# Minibinder variants against an Immunity protein 45 domain-containing protein

The target was an Immunity protein 45 domain-containing protein from Gammaproteobacteria.

Target sequence: MEWKKLVELEDENLWRGTVFRFPATYPFEPVVDFMLFLDSASESGFSLVCTTGYKSGHHEGGLPLEARAKGKVQAISKTRLIENWTNWVYPETSVTEVQVSEGYTQEIGIIA

Starting binder sequence: MTLDELRREFSAFKERVLEAVDAGEVVHADDYSPELAARVRRTIRRLSRGARELPDPADRFAARRIYRRALAFLD

Structure prediction before any mutation:
């Protein structure tokens, strides 16, 4: 998996399966991953789920409608997520400390 | 009940839990004292109510997000 700083990511669209990695405190481990997934119960159609440690599988909340990327794409706006990190994701961590990846890589089944 | 009250309650219970974690008294939710466990559960119940009952839809949405955060403090 390749990790980049979220604030340095060039792409504006964040797709389902995107992973955010950042420092955290109890009840999470010192480093936590939240993954973006499709959730029809949320206003935007997207939610976050914890994928690391003891809290793996914990639903971390839906993103609001205003988080959606412009146009008819099924994505979240990176710019709006960065601007609203504190209110939408995890206020204890500065967005400048957040790393992002396109998703978890599976070695099995990946053939060139 | 207002969204600001719920935010303050969540912050206050977080501070209490983090103090216990820093003191080495808590590693998991099973380690909460009876008083702390009661406070965590009370705050979660109030957040759940706010997510359903606050008059402003934006406030209900915000309360639901905090509710999800607070659930991570249980088991």

All structures and effects on binding described here were computed from modelled complexes, not measured.

## Leu71Arg

With Leu71Arg, in helix 3 of the binder, the design was predicted to bind better than the starting sequence. Leucine had only grazed the target's His58, and arginine did no more. The differences lay nearby: the binder's Arg68 came to rest against the target's Glu60, and its Asp75 against His58, while its Arg65 gave up a hydrogen bond to the backbone of the target's Asn87.

The contacts of position 71 itself did not explain the gain. A charged side chain may have suited this largely unengaged position better than a hydrophobic one, and the acidic Glu60 nearby may have favored a positive charge. This variant became the parent.

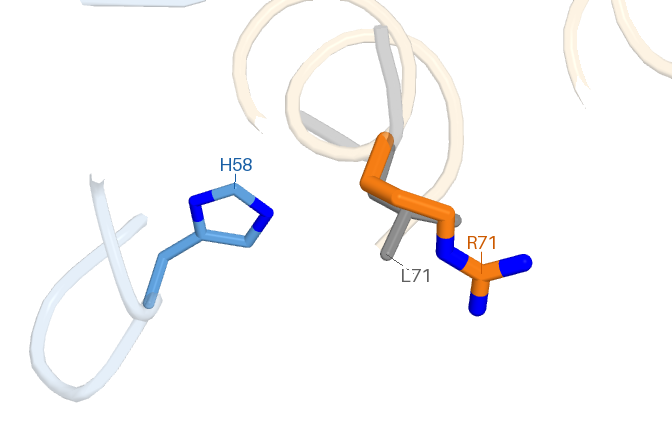
Leu71Arg beside the target's His58, with the old side chain in gray, the new one in orange and target residues in blue. In every panel, a dashed line is a polar contact in that particular model; the text follows the consensus of the predictions, so the two can differ.

## Arg65Val

The Arg65Val variant was predicted to bind worse than the parent. From helix 3, Arg65 had hydrogen-bonded to the backbone of the target's Glu60, Trp88 and Val89, and had lain against Trp88 and Val89. Valine still touched Trp88 but made none of the hydrogen bonds.

Arginine has a long arm ending in a group that can donate to several backbone carbonyls, and the short, nonpolar valine probably could not replace that reach or polarity. New contacts from the binder's Lys14 to the target's Thr25, and from its Arg69 to Tyr90, did not make up the difference. Arg65 was kept.

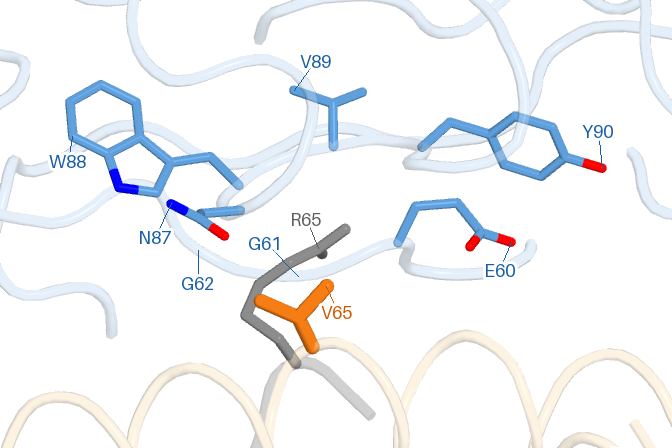
Arg65Val with target residues Glu60 to Gly62 and Asn87 to Tyr90.

## Ala72Ser

Ala72Ser made predicted binding far worse. Ala72, near the end of helix 3, had sat against the target's His58 and used its own backbone to hydrogen-bond to Lys55 and His58. Serine held on to Lys55 but lost both the bond to His58 and the packing there. Further back along the helix, Arg68 left the target's Glu60, and Arg69 shifted from Pro91 to Tyr90.

Serine adds only a hydroxyl group, but where a backbone comes this close to the target, even that may be enough to disturb the fit. The mutation was dropped.

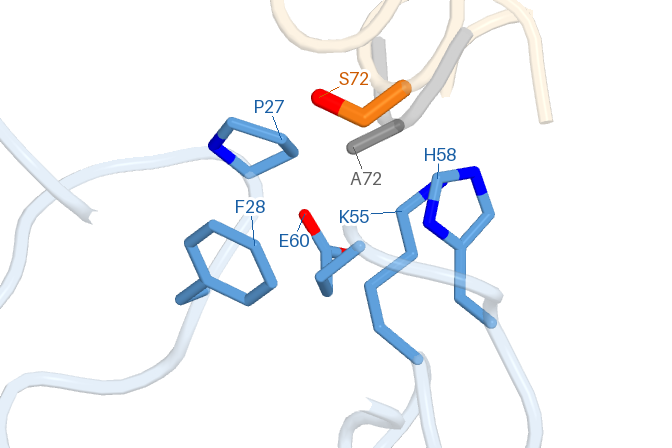
Ala72Ser among the target's Pro27, Phe28, Lys55, His58 and Glu60.

## Arg71Glu

Reversing the charge at position 71 with Arg71Glu gave a variant predicted to bind worse. Glutamate brushed the target's His58 just as lightly as arginine had, and the binder's Asp75 no longer lay against that histidine.

Direct contacts again said little. Arginine had now outperformed both a neutral and an acidic residue here, which would fit a longer-range preference for positive charge near the target's Glu60. The parent retained Arg71.

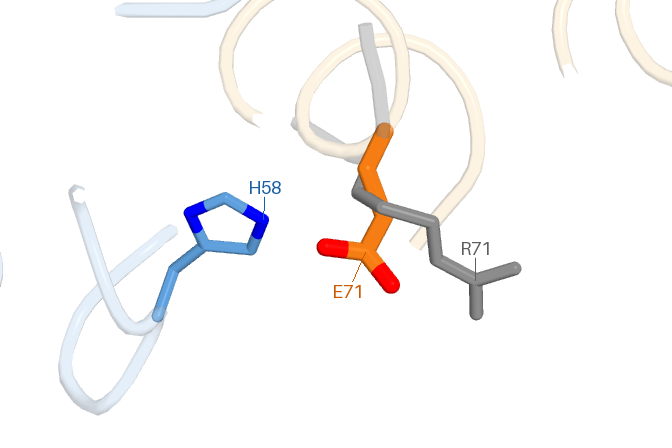
Arg71Glu next to the target's His58.

## Phe73Val

Phe73Val was predicted to bind far worse than the parent. The phenylalanine, on helix 3, had rested against the target's Tyr26 and Pro27. With valine in its place, the binder could not be positioned on the target with confidence, so no new contacts could be described.

An aromatic ring offers a broad, flat face that suits both tyrosine and proline. The much smaller valine presumably left that patch poorly covered, and Phe73 stayed.

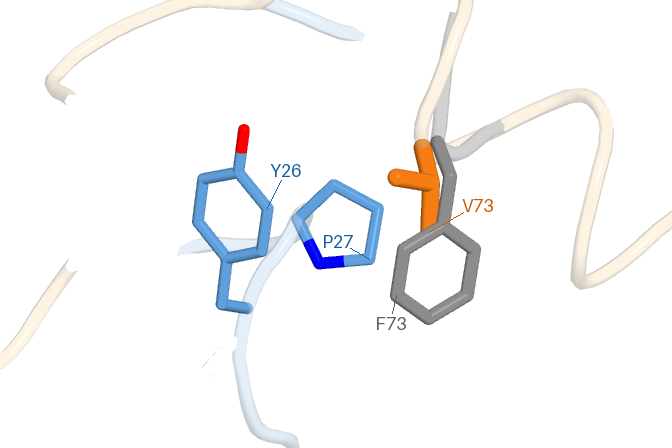
Phe73Val with the target's Tyr26 and Pro27.

## Lys14Ala

Trimming a helix 1 side chain with Lys14Ala led to worse predicted binding. Lys14 had formed a salt bridge with the target's Glu92, whereas alanine made no consistent contact with the target. The binder's Asp75 also came away from the target's His58.

The simplest reading was that the ion pair mattered, since alanine has neither the charge nor the length to engage the glutamate. The mutation was not carried forward.

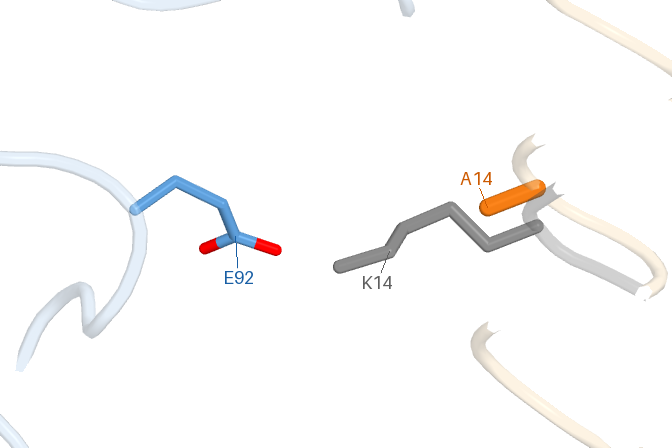
Lys14Ala and the target's Glu92.

## Asp75Tyr

Asp75Tyr, at the binder's C-terminus, left predicted binding about the same. Aspartate had hydrogen-bonded through its backbone to the target's Lys55 and had touched His58. Tyrosine preserved the backbone bond, but its ring did not take over the His58 contact.

A backbone interaction can survive a large change of side chain, which probably explained the tolerance. The result also suggested that contact between this residue and His58 counted for little. The parent kept Asp75.

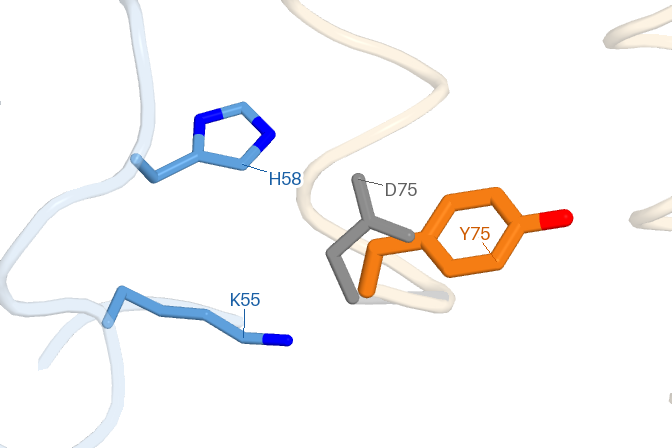
Asp75Tyr beside the target's Lys55 and His58.

## Lys14Arg

The Lys14Arg variant was predicted to bind better than the parent. Arginine maintained the salt bridge to the target's Glu92, also lay against that residue, and added a hydrogen bond to Thr25. The binder's Asp75 lost its contact with the target's His58, evidently at little cost.

Both side chains are positive, but arginine is longer and spreads its hydrogen-bond donors over a flat guanidinium group. That likely let it link Glu92 and Thr25, which belong to separate target loops. The design carrying Lys14Arg/Leu71Arg became the parent.

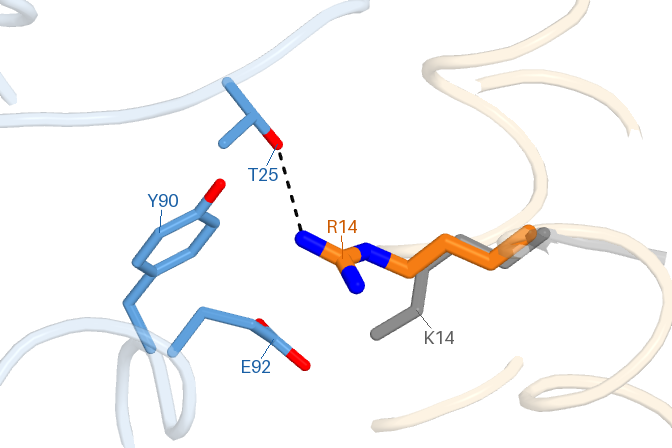
Lys14Arg with the target's Thr25, Tyr90 and Glu92.

## Ala72Ser with Arg14 present

Made on the updated parent, Ala72Ser was predicted to bind worse, though by a smaller margin than before. Once more, residue 72 kept its backbone hydrogen bond to the target's Lys55 and lost both its bond to His58 and its packing against that residue.

This time the binder's Arg68 and Arg69 did not rearrange. The loss at His58 was common to both backgrounds, making it the more likely cause of the penalty. Alanine was retained.

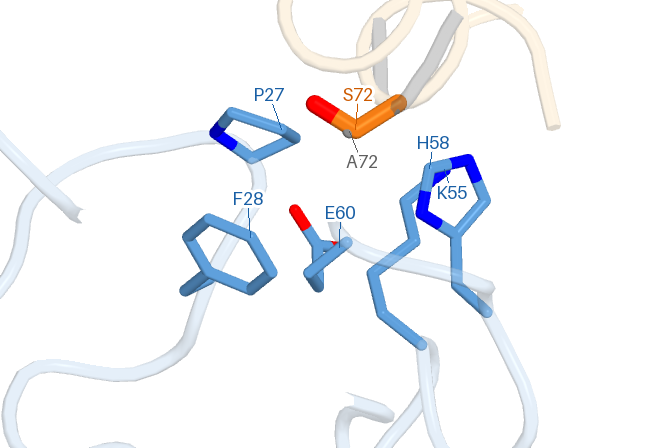
Ala72Ser in the Arg14 background, with the target's Pro27, Phe28, Lys55, His58 and Glu60.

## Val27Leu

Val27Leu made no appreciable difference to predicted binding. This binder residue sat in the loop after helix 1, and both valine and leucine made only glancing contact with the target's Tyr26. The extra carbon found no new surface to cover, as might be expected at the fringe of an interface. Val27 remained in the parent.

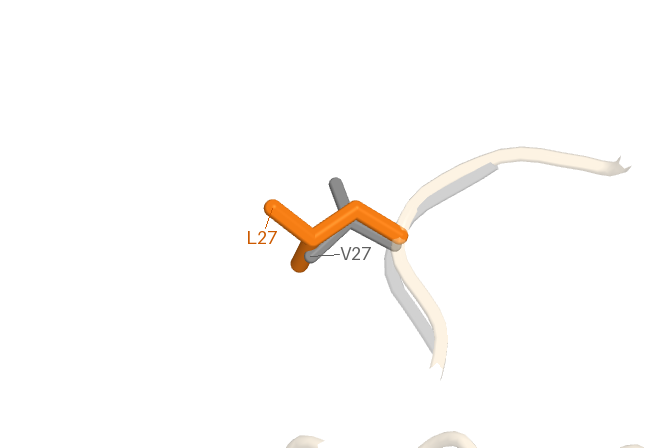
Val27Leu, with no target residue near enough to be drawn.

## Val17Gly

Removing a side chain from helix 1 with Val17Gly gave far worse predicted binding. Val17 had been one of the binder residues surrounding the target's Tyr26, and glycine had no lasting contact with the target. On helix 3, Arg68 also lost touch with the target's Glu60 and Gly61, while the binder's Asp30 picked up a hydrogen bond to Tyr54.

The mutation probably opened a gap beside the tyrosine ring. Glycine also tends to destabilize helices, and the distant changes hinted that the binder had shifted as a whole. The variant was set aside.

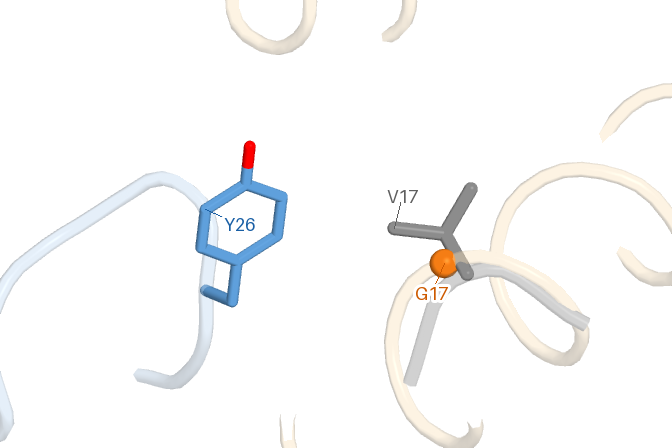
Val17Gly next to the target's Tyr26.

## Arg69Leu

For Arg69Leu, the prediction was far worse binding. Arg69, on helix 3, had lain against the target's Pro91 and formed a salt bridge with Glu92. Leucine kept the Pro91 contact and added Tyr90, but could not pair with the glutamate. Elsewhere the binder's Phe61 reached the target's Leu63 and its Ala72 reached Phe28, while its Leu18 separated from Tyr26.

The added nonpolar contacts did not compensate. As at position 14, a positive partner for Glu92 appeared to be important, and Arg69 was kept.

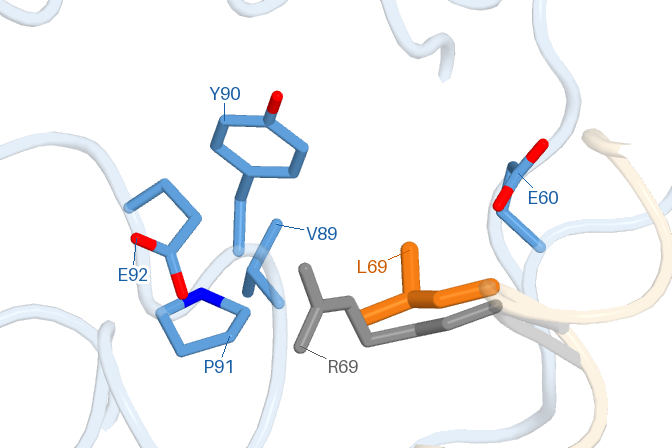
Arg69Leu with the target's Glu60 and Val89 to Glu92.

## Arg14Met

Arg14Met was predicted to bind far worse than the parent. Methionine was long enough to stay against the target's Glu92, but the salt bridge and the hydrogen bond to Thr25 both disappeared.

This helped to separate shape from charge, since a long, flexible, neutral chain was not enough. Together with the alanine and lysine results, it pointed to the charged, hydrogen-bonding tip as the valuable part of residue 14. The parent was unchanged.

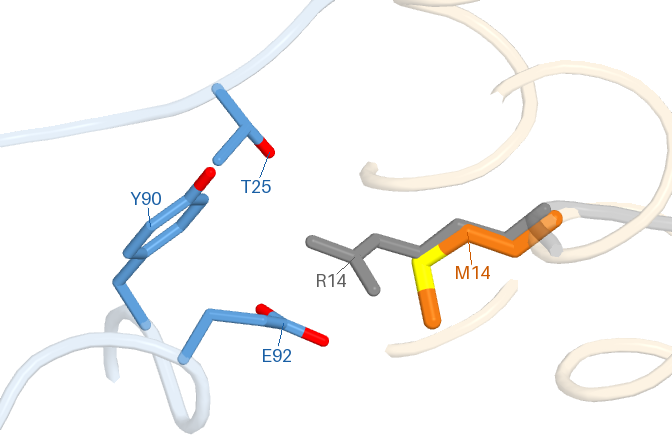
Arg14Met with the target's Thr25, Tyr90 and Glu92.

## Ala72Gln

Enlarging residue 72 with Ala72Gln produced a variant predicted to bind far worse. Glutamine lay against the target's Lys55 and His58, made side-chain hydrogen bonds to His58 and Glu60, and kept the backbone bond to Lys55. However, the backbone bond to His58 was gone, and the binder's Leu18 lost contact with the target's Tyr26.

A richer set of contacts thus did not mean a better predicted interface. Serine and glutamine both broke the same backbone bond, suggesting that alanine's small size let the helix approach His58 closely. Ala72 stayed.

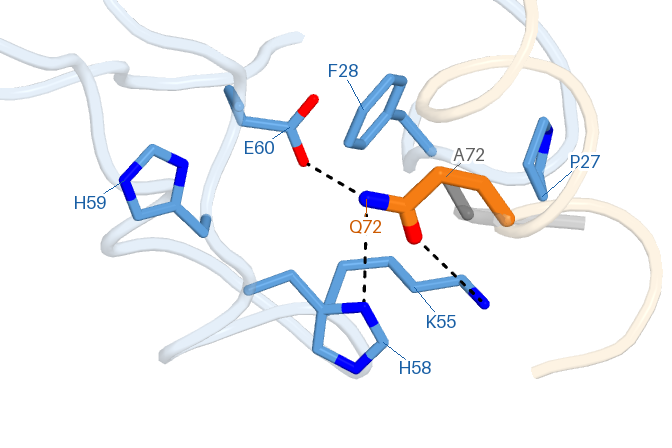
Ala72Gln among the target's Pro27, Phe28, Lys55 and His58 to Glu60.

## Phe73Thr

Predicted binding was far worse with Phe73Thr. Threonine still touched the target's Tyr26 and Pro27, as phenylalanine had, while the binder's Arg69 moved from Pro91 to Tyr90.

The identity of the partners did not account for so large a drop, but the area covered might. Threonine and valine are both small and branched next to the backbone, and both fared badly whether polar or not. The position seemed to need the bulk of the ring, and Phe73 was retained.

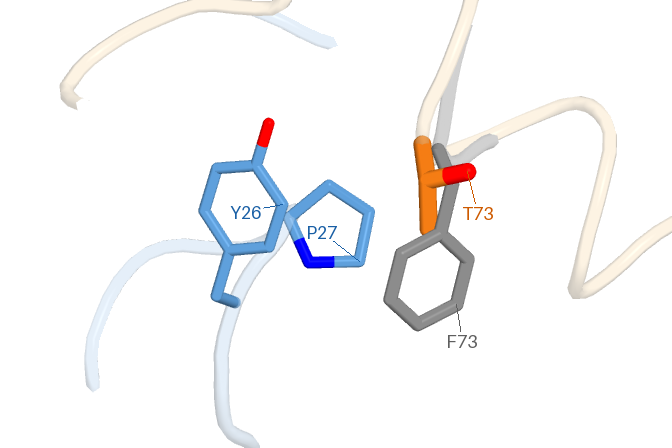
Phe73Thr with the target's Tyr26 and Pro27.

## Val21Ile

The Val21Ile variant, altered in helix 1, was predicted to bind far worse. Isoleucine touched the target's Tyr26 just as valine had, but the binder's Leu18 and Val26 both lost their contact with that ring.

The pocket around Tyr26 was apparently already full, so an extra methylene group may have held the tyrosine away from its other neighbors. The same size increase had been harmless at the peripheral position 27. Val21 was kept.

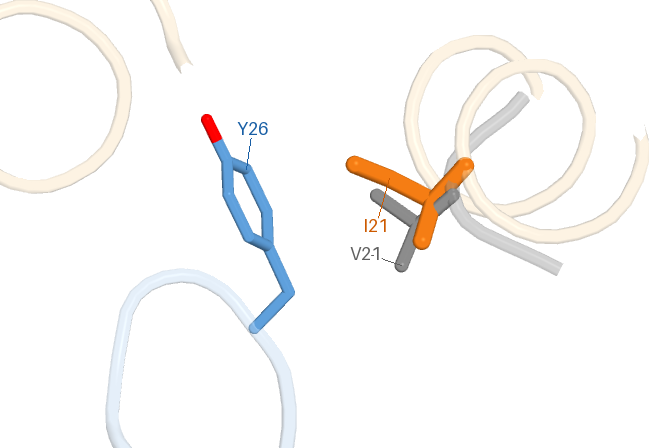
Val21Ile beside the target's Tyr26.

## Arg65Ala

With Arg65Ala, the binder was predicted to bind worse. In this parent, Arg65 had hydrogen-bonded to the backbone of the target's Glu60 and Trp88 and had rested against Trp88. Alanine lost all of this and merely skimmed Asn87.

Valine had preserved the Trp88 contact and also fared worse, so the backbone hydrogen bonds were the likeliest source of arginine's advantage. The mutation was discarded.

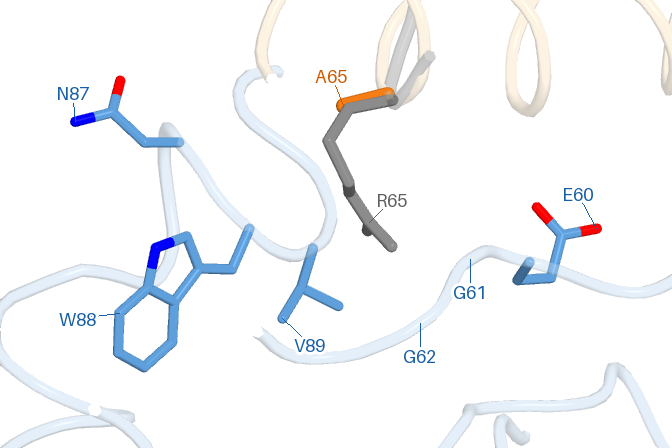
Arg65Ala with target residues Glu60 to Gly62 and Asn87 to Val89.

## Tyr32Arg

Tyr32Arg resulted in far worse predicted binding. From a binder loop, Tyr32 had both hydrogen-bonded to the target's Tyr26 and nestled against it. Arginine made no stable target contact, and the binder's Leu18 also drew away from Tyr26. A new contact between the binder's Ala29 and the target's Tyr54 did not offset this.

Tyrosine combines a rigid ring with a well-placed hydroxyl, and a flexible, charged chain was probably a poor substitute in this mostly nonpolar pocket. Tyr32 remained.

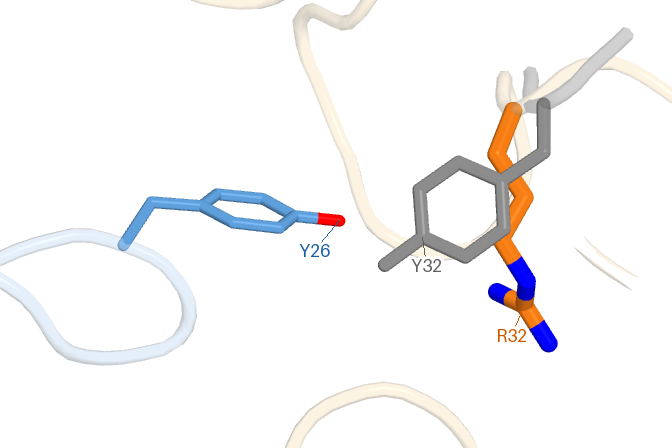
Tyr32Arg and the target's Tyr26.

## Final design

The best design was Lys14Arg/Leu71Arg. It was predicted to bind far better than the starting binder, and its interface was modelled with confidence.

Final binder sequence: MTLDELRREFSAFRERVLEAVDAGEVVHADDYSPELAARVRRTIRRLSRGARELPDPADRFAARRIYRRARAFLD

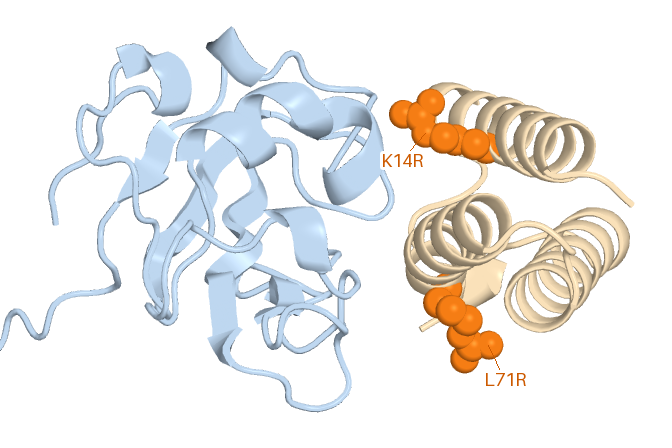
The whole final complex, with the target in pale blue, the binder in pale orange and the side chains at mutated positions 14 and 71 as orange spheres.

## What the predictions favored

The predictions favored a snug, mostly nonpolar pocket around the target's Tyr26, built from the binder's Val17, Leu18, Val21, Val26, Tyr32 and Phe73. Valine suited positions 17 and 21, tyrosine suited 32, and the large phenylalanine ring suited 73, where it also covered the target's Pro27.

Around that pocket, they favored long, positive side chains. Arg14 and Arg69 paired with the target's Glu92, with Arg14 also reaching Thr25, and Arg65 bonded to the backbone of Glu60 and Trp88. Arginine was also preferred at position 71, for reasons its direct contacts did not reveal. Position 72 did best as alanine, with its backbone bonded to the target's Lys55 and His58. Positions 27 and 75 tolerated the changes tried, while the binder's His28, Phe61 and Arg68 touched the target but were not tested.

The predictions argued against hollowing out, crowding or adding charge to the Tyr26 pocket, putting neutral residues at 14, 65 or 69, placing an acid at 71, and enlarging residue 72, even when the larger side chain made new hydrogen bonds.